Editing a minibinder against RecX

The site on RecX, a regulatory protein from Candidatus Amoebophilus, posed a problem of mixed chemistry. Its leucines and tyrosines lay among histidines, amides and charges of both signs, so a binder had to cover greasy patches without stranding their polar neighbors. All structures and binding effects here were predicted by computation, and none is an experimental finding.

Target: MRSSETYLIAKQKLSDYCSYQERSKAEVLSKLQTYKNLSPAEVEQIIQELIAENFLNEKRYIAAFVHGKFSIKKWGKLKIHHVLTSKHIASQLIQQALSEIPDEVYQQTIQDLIQKKLATLKTPINAAIQKKVVNYLLQKGYEYELIRENLQAILQQEKL

Starting 80-residue binder: MSEKELTIEEAREKLEELRGILKEKQEKGKPIDKSELIKRYDKFLSGLFSIIEKEEDSDKYEEAARIFTEAHKIFYALLQ

Here is the predicted structure of the unmutated complex.
Amino acid sequence: MRSSETYLIAKQKLSDYCSYQERSKAEVLSKLQTYKNLSPAEVEQIIQELIAENFLNEKRYIAAFVHGKFSIKKWGKLKIHHVLTSKHIASQLIQQALSEIPDEVYQQTIQDLIQKKLATLKTPINAAIQKKVVNYLLQKGYEYELIRENLQAILQQEKL
Amino acid sequence: MSEKELTIEEAREKLEELRGILKEKQEKGKPIDKSELIKRYDKFLSGLFSIIEKEEDSDKYEEAARIFTEAHKIFYALLQ
């Protein structure tokens, strides 16, 4: 079982690696592959120990990613899903995490982004300005139908 | 960089192709090469966004924007 001190060293290093920030299973695996004296069975055992000891948790990684991208960077669900898919995270786990964003919070974020973008573009608001706002939110990964509905609602509110 | 500019007609055709692939996956359980699908998805979305940025006809613009959102949904279903 113990091929060497390498197992214990790797386990400690990867525990530290996970403690620094949330890590995906793929990131941990990639780091473990730099150790030459570990068998595939030992690699899997270290991963299972990290999971059991709560150093590694894929759902916690996804939740941290979603929080950082949605709450801070203001990415829409489409972009978050796309990027996490590129990281080989199962779509079911991504959808579960995104479903935890309350609909009211998501709609309010869209409205806030529209209002901020309009203010940056310096009125008056014409068709060209509206298109720039829609394209900006599409690029951030928001759904066209939600953007259009919220933009129209904001424009009606700004009429008397 | 795409060498060819995607047209709205081609985008419509590619969307229908994607719907057909999804239907076959759901009905027949055909395996999907996920790595290749992701590359096709990235290329298609980039081309669609180029249409969206350049399109001056409001009906075609709205169609391209709707295809952009729908393509995301189909690719997510294909990648499950």
């Amino acid at each position: 079982m113990r091929s060497s001190e390498t197992y214990l060293i790797a386990k400690q290093k990867l525990s530290d690696y996970c403690s620094y920030q949330e890590r995906s299973k793929a990131e941990v695996l990639s780091k473990l592959q730099t150790y030459k004296n570990l068998s595939p069975a030992e690699v899997e055992q270290i991963i299972q120990e990290l999971i059991a000891e709560n150093f590694l948790n894929e759902k916690r990684y996804i939740a941290a990613f979603v929080h950082g991208k949605f709450s801070i960077k203001k990415w829409g669900k489409l972009k978050i899903h796309h990027v996490l898919t590129s990281k080989h995270i199962a779509s079911q786990l991504i959808q579960q995490a995104l479903s935890e964003i309350p609909d009211e919070v998501y709609q309010q974020t869209i409205q806030d982004l529209i209002q901020k973008k309009l203010a940056t573009l310096k009125t008056p608001i014409n068709a060209a300005i509206q298109k720039k706002v829609v394209n900006y939110l599409l690029q951030k990964g928001y759904e066209y139908e939600l953007i259009r509905e919220n933009l129209q609602a904001i424009l009606q509110q700004e009429k008397l | 960089m795409s060498e060819k500019e995607l047209t709205i007609e081609e985008a419509r055709e590619k969307l229908e192709e994607l719907r057909g692939i999804l239907k076959e996956k759901q009905e027949k359980g055909k395996p999907i090469d996920k790595s290749e699908l992701i590359k096709r998805y990235d290329k298609f979305l980039s081309g669609l966004f180029s249409i969206i940025e350049k399109e001056e006809d409001s009906d075609k613009y709205e169609e391209a924007a709707r295809i952009f959102t729908e393509a995301h949904k189909i690719f997510y279903a294909l990648l499950q």

1. The first mutant changed binder helix 2 with Phe49 to Ile and Lys54 to Gln. Phe49 had rested against target Gln139, and Lys54 had grazed target Lys131. The pair seemed unfavorable to predicted binding, and the starting design remained the incumbent. No reliable complex emerged. Short, branched Ile may have lacked the reach of Phe, but the edits were not separated.

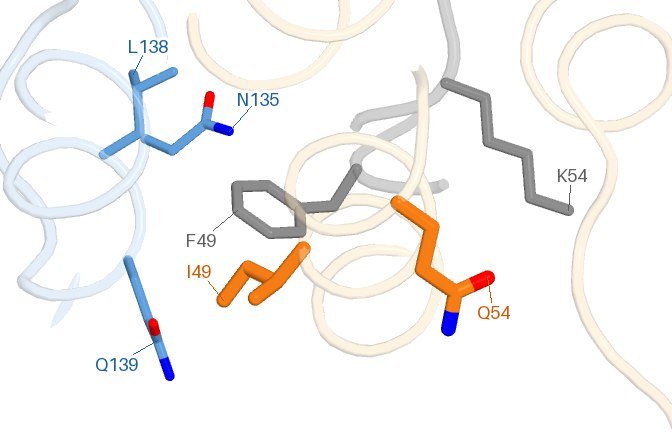
Phe49 to Ile and Lys54 to Gln near Asn135, Leu138 and Gln139, with old side chains gray, new ones orange and target residues blue. These views use one predicted model apiece and draw its polar contacts as dashes; the text goes by what most predictions agree on, which may be fewer bonds.

2. Tyr61 to Leu replaced a helix 3 residue that lay against target Lys131 and hydrogen-bonded to target Asn135. The result was a looser predicted binder than the incumbent. Its placement was uncertain, plausibly because Leu offered neither the broad ring nor the hydroxyl.

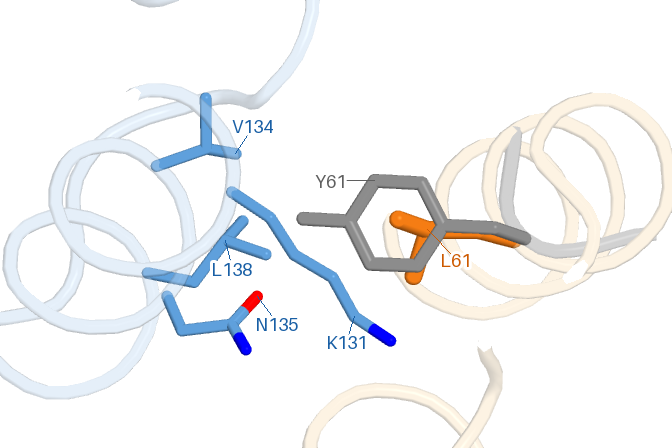
Tyr61 to Leu, laid onto the earlier design's pose, near target Lys131, Val134, Asn135 and Leu138.

3. Glu62 to Ile and Ala65 to Ile altered two helix 3 residues touching target Tyr144. With both present, the modelled hold stayed about the same, and the incumbent was kept. Ile65 reached target Leu138 as well as Tyr144, while Ile62 only brushed Tyr144. Binder Ile52 lost Leu138, and binder Arg66 left both Tyr144 and the like charge of target Arg148, so gains and losses may have cancelled.

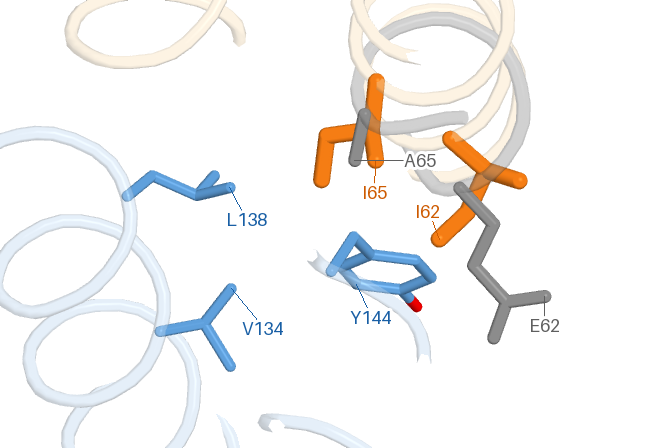
Ala65 to Ile and Glu62 to Ile near target Val134, Leu138 and Tyr144.

4. Ile52 to Phe came with Thr69 to Leu. Ile52, in helix 2, had touched target Leu138; Thr69, in helix 3, had met target Glu143 and hydrogen-bonded to the backbone of Tyr144. The combination appeared strongly unfavorable to predicted binding. It had no dependable pose, and either crowding by Phe or loss of the Thr hydroxyl could have been responsible.

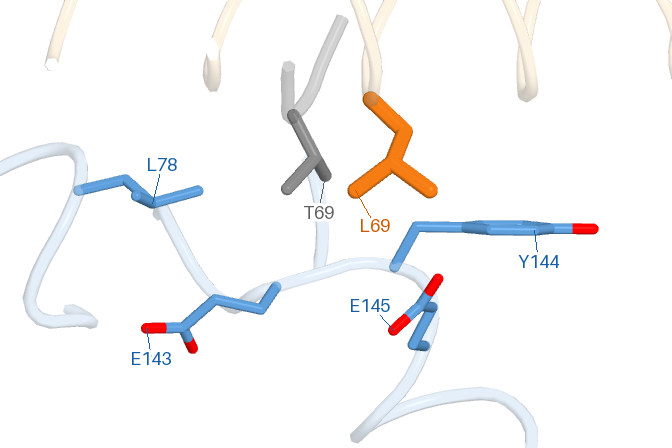
Thr69 to Leu near target Leu78, Glu143, Tyr144 and Glu145.

5. Lys73 to Arg changed a helix 3 residue with no lasting target contact. This gave a tighter predicted binder, which became the incumbent. Arg73 formed a salt bridge with target Glu145. The charge was unchanged, so the gain probably came from the guanidinium's reach and its ability to pair with a carboxylate.

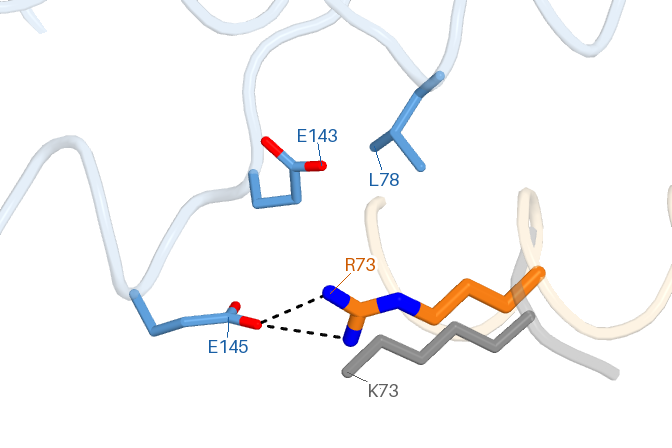
Lys73 to Arg near target Leu78, Glu143 and Glu145.

6. Glu55 to Gln was paired with His72 to Trp. Glu55, in a loop, had made a backbone hydrogen bond to target Lys131, and His72, in helix 3, had leaned on target Leu78. With these edits, the computed hold loosened greatly. Yet Gln55 kept that bond, and Trp72 touched target Leu78, Lys79 and His82. The contacts did not explain the loss.

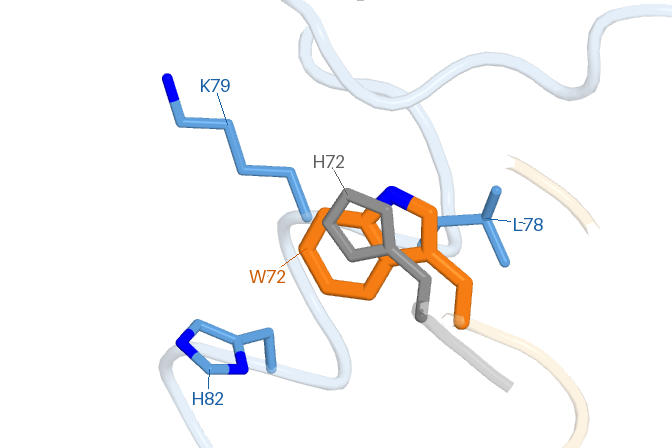
His72 to Trp near target Leu78, Lys79 and His82.

7. Ala65 to Pro and Tyr76 to Asp both fell in helix 3, where Ala65 had faced target Tyr144 and Tyr76 had covered target His81 and Gln95. Together they seemed highly unfavorable to predicted binding, and no credible complex was found. Pro could have distorted the helix, while Asp put a small charged group where a ring had been.

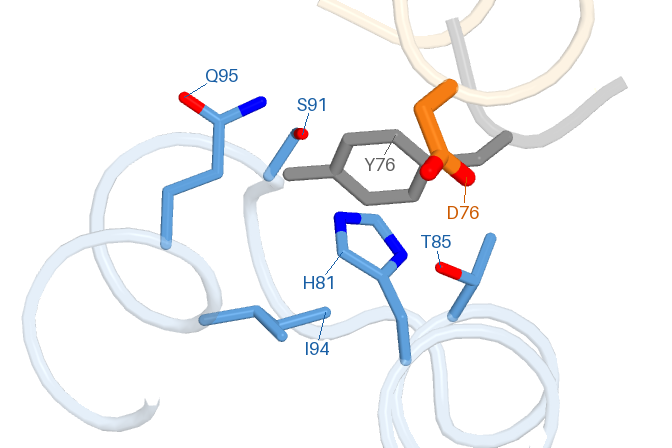
Tyr76 to Asp near target His81, Thr85, Ser91, Ile94 and Gln95.

8. His72 to Tyr was evaluated alone, at the position against target Leu78. It produced a much looser predicted binder than the incumbent, with no settled placement. Taken with the Trp mutant, this suggested that a ring larger than His fitted poorly here.

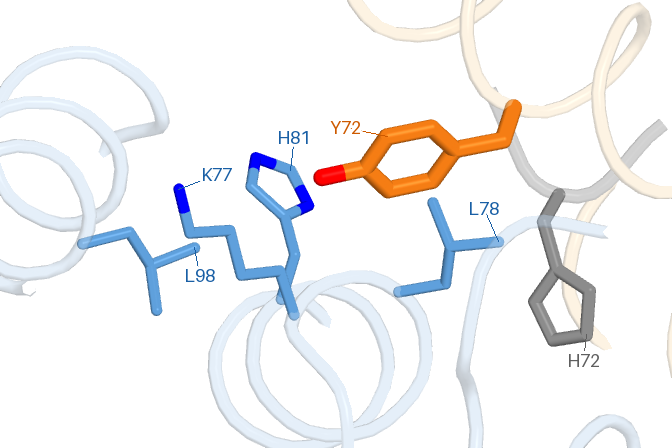
His72 to Tyr near target Lys77, Leu78, His81 and Leu98.

9. Tyr41 to Lys accompanied Phe68 to Ala. Tyr41, in helix 2, had lain against target His82, and Phe68, in helix 3, against target Leu138. With both edits, the predicted hold weakened sharply and the pose became uncertain. Ala may have left a cavity beside Leu138, although the share due to Lys41 was unknown.

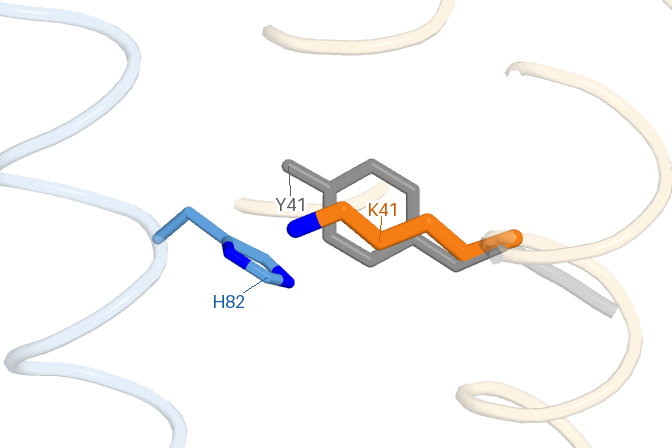
Tyr41 to Lys, laid onto the earlier design's pose, near target His82.

10. Tyr61 to Lys was combined with Thr69 to Leu. Tyr61 had contacted target Lys131 and hydrogen-bonded to Asn135; Thr69 had touched target Leu78 and Glu143 and bonded to the Tyr144 backbone. The pair appeared very unfavorable to modelled binding, and no trustworthy pose remained. Likely causes were the removal of both hydroxyls and a new positive charge beside Lys131.

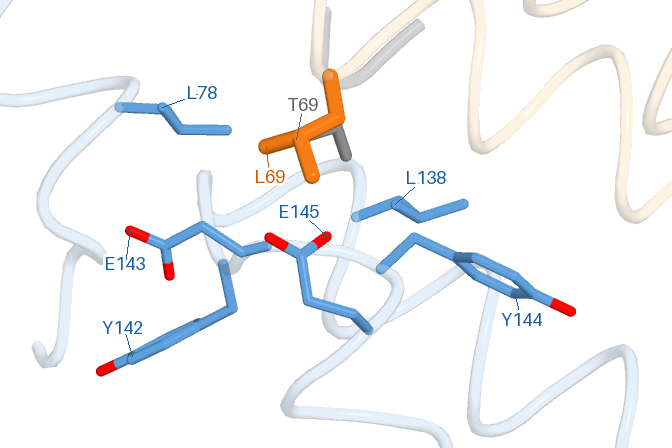
Thr69 to Leu, laid onto the earlier design's pose, near target Leu78, Leu138, Tyr142, Glu143, Tyr144 and Glu145.

11. Glu55 to Arg reversed the charge of the loop residue with a backbone hydrogen bond to target Lys131. The mutant was a far looser predicted binder than the incumbent and could not be placed reliably. Repulsion from this lysine-rich part of the target was a likely cause, and loss of the acid may also have mattered in the Gln mutant.

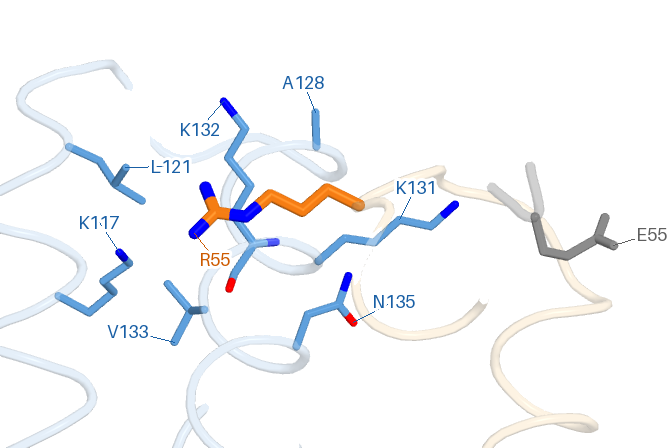
Glu55 to Arg, laid onto the earlier design's pose, near target Lys117, Leu121, Ala128, Lys131, Lys132 and Asn135.

12. Ser35 to Glu and Leu48 to Val changed two helix 2 residues, neither in regular contact with the target. With both present, the predicted hold tightened, and this mutant became the incumbent. Glu35 skimmed target His88, Val48 still had no steady partner, and binder Glu62 regained contact with target Tyr144. A subtle shift in seating was possible, but these contacts explained little.

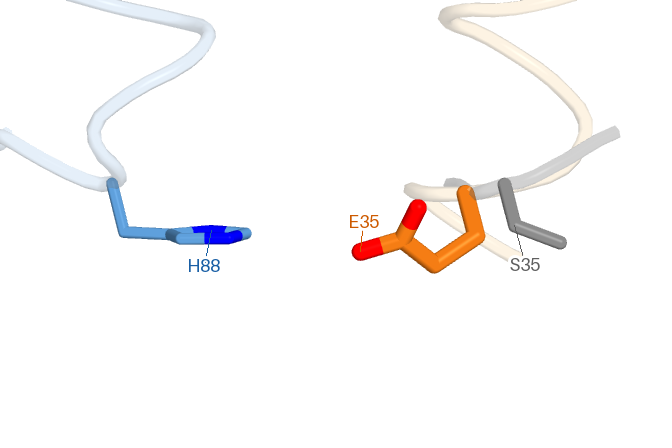
Ser35 to Glu near target His88.

13. Phe68 to Lys joined His72 to Tyr, replacing the residues against target Leu138 and Leu78, respectively. The pair seemed strongly unfavorable to predicted binding, and the complex was poorly defined. Lys was an unlikely partner for a leucine, but Tyr72 alone had already caused a large drop, so its own cost could not be judged.

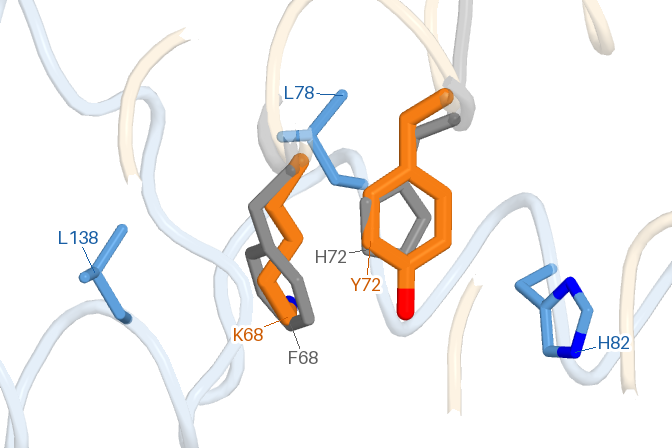
His72 to Tyr and Phe68 to Lys near target Leu78, His82 and Leu138.

14. Tyr41 to Arg came with Ile74 to Val. Tyr41 had rested on target His82, while Ile74, in helix 3, had no persistent target contact. The result was a tighter predicted binder and the new incumbent. Arg41 stayed against His82 and hydrogen-bonded to its side chain and backbone, and to target Thr85 and Ser86; Val74 gained nothing. The guanidinium, a more versatile donor than the Lys amine, probably suited this polar patch, though its effect was not isolated.

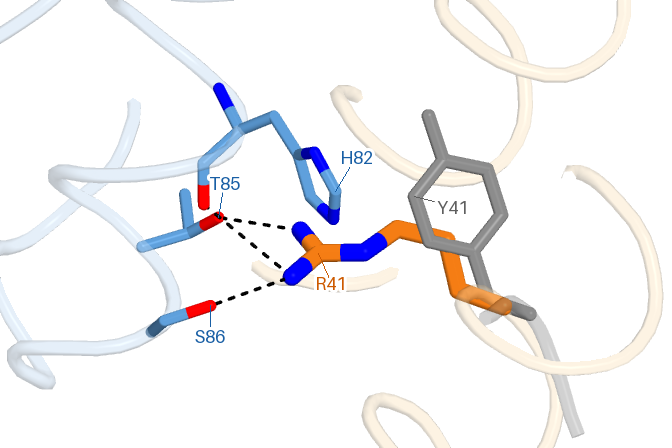
Tyr41 to Arg near target His82, Thr85 and Ser86.

15. Phe49 to Met replaced the ring then lying against target Asn135 and Gln139. With Met present, the computed hold was essentially unchanged, so the incumbent stayed. Met49 touched Leu138 and Gln139, and binder Glu53 gained a hydrogen bond to Gln139. A long, flexible side chain could apparently substitute here.

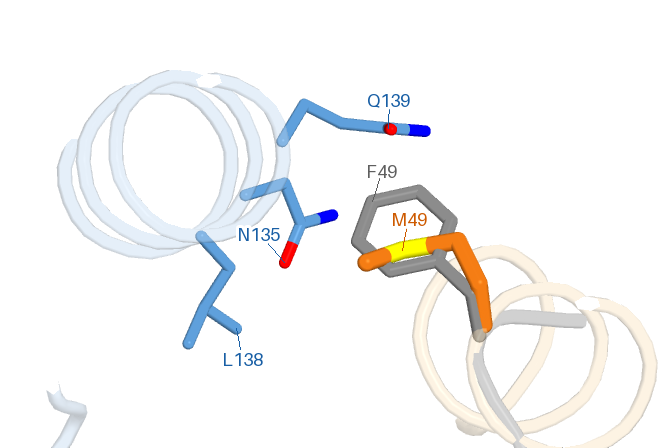
Phe49 to Met near target Asn135, Leu138 and Gln139.

16. Phe68 to Tyr added a hydroxyl to the ring against target Leu138. It seemed inconsequential for predicted binding and was not carried forward. Tyr68 kept that contact, and binder Phe49 also reached Leu138. The ring presumably did the work, with the hydroxyl merely tolerated.

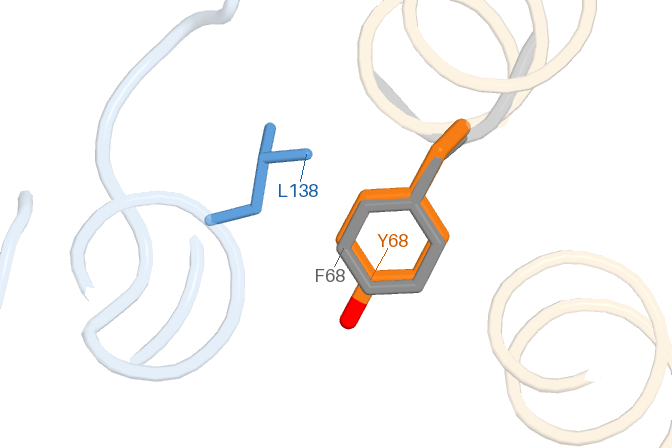
Phe68 to Tyr near target Leu138.

The best design was mutant 14, carrying Ser35 to Glu, Tyr41 to Arg, Leu48 to Val, Lys73 to Arg and Ile74 to Val. Its predicted binding was far better than the start's, and its interface was modelled with confidence.

Final binder: MSEKELTIEEAREKLEELRGILKEKQEKGKPIDKEELIKRRDKFLSGVFSIIEKEEDSDKYEEAARIFTEAHRVFYALLQ

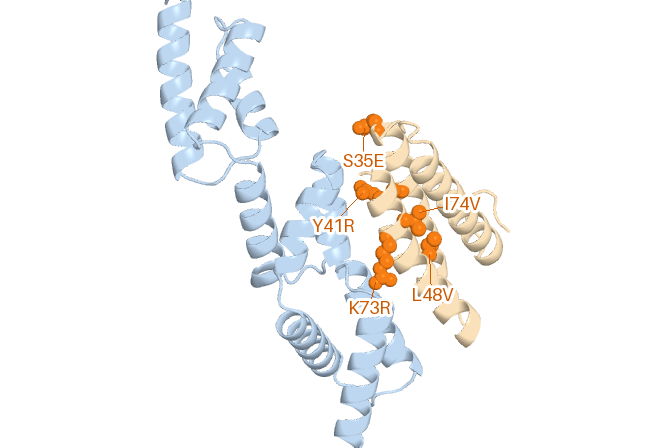
The final complex, with the target pale blue, the binder pale orange and side chains differing from the start as orange spheres.

For this target, the predictions favored retaining nonpolar contacts and matching the polar groups around them. On the binder, that meant Ile52 and Phe or Tyr at 68 against target Leu138, Phe or Met at 49 against Gln139, and His72 against Leu78. They favored Arg73 for target Glu145, Tyr61 for Lys131 and Asn135, and an acid at 55 near Lys131. With less certainty, since these changed only alongside other edits, they favored Arg41 for target His82, Thr85 and Ser86, Thr69 for the Tyr144 backbone, and Tyr76 for His81 and Gln95. They argued against larger rings at binder position 72, positive charge at 55, loss of the Tyr at 61 and, tentatively, proline within helix 3. Extra contacts alone did not ensure a better prediction.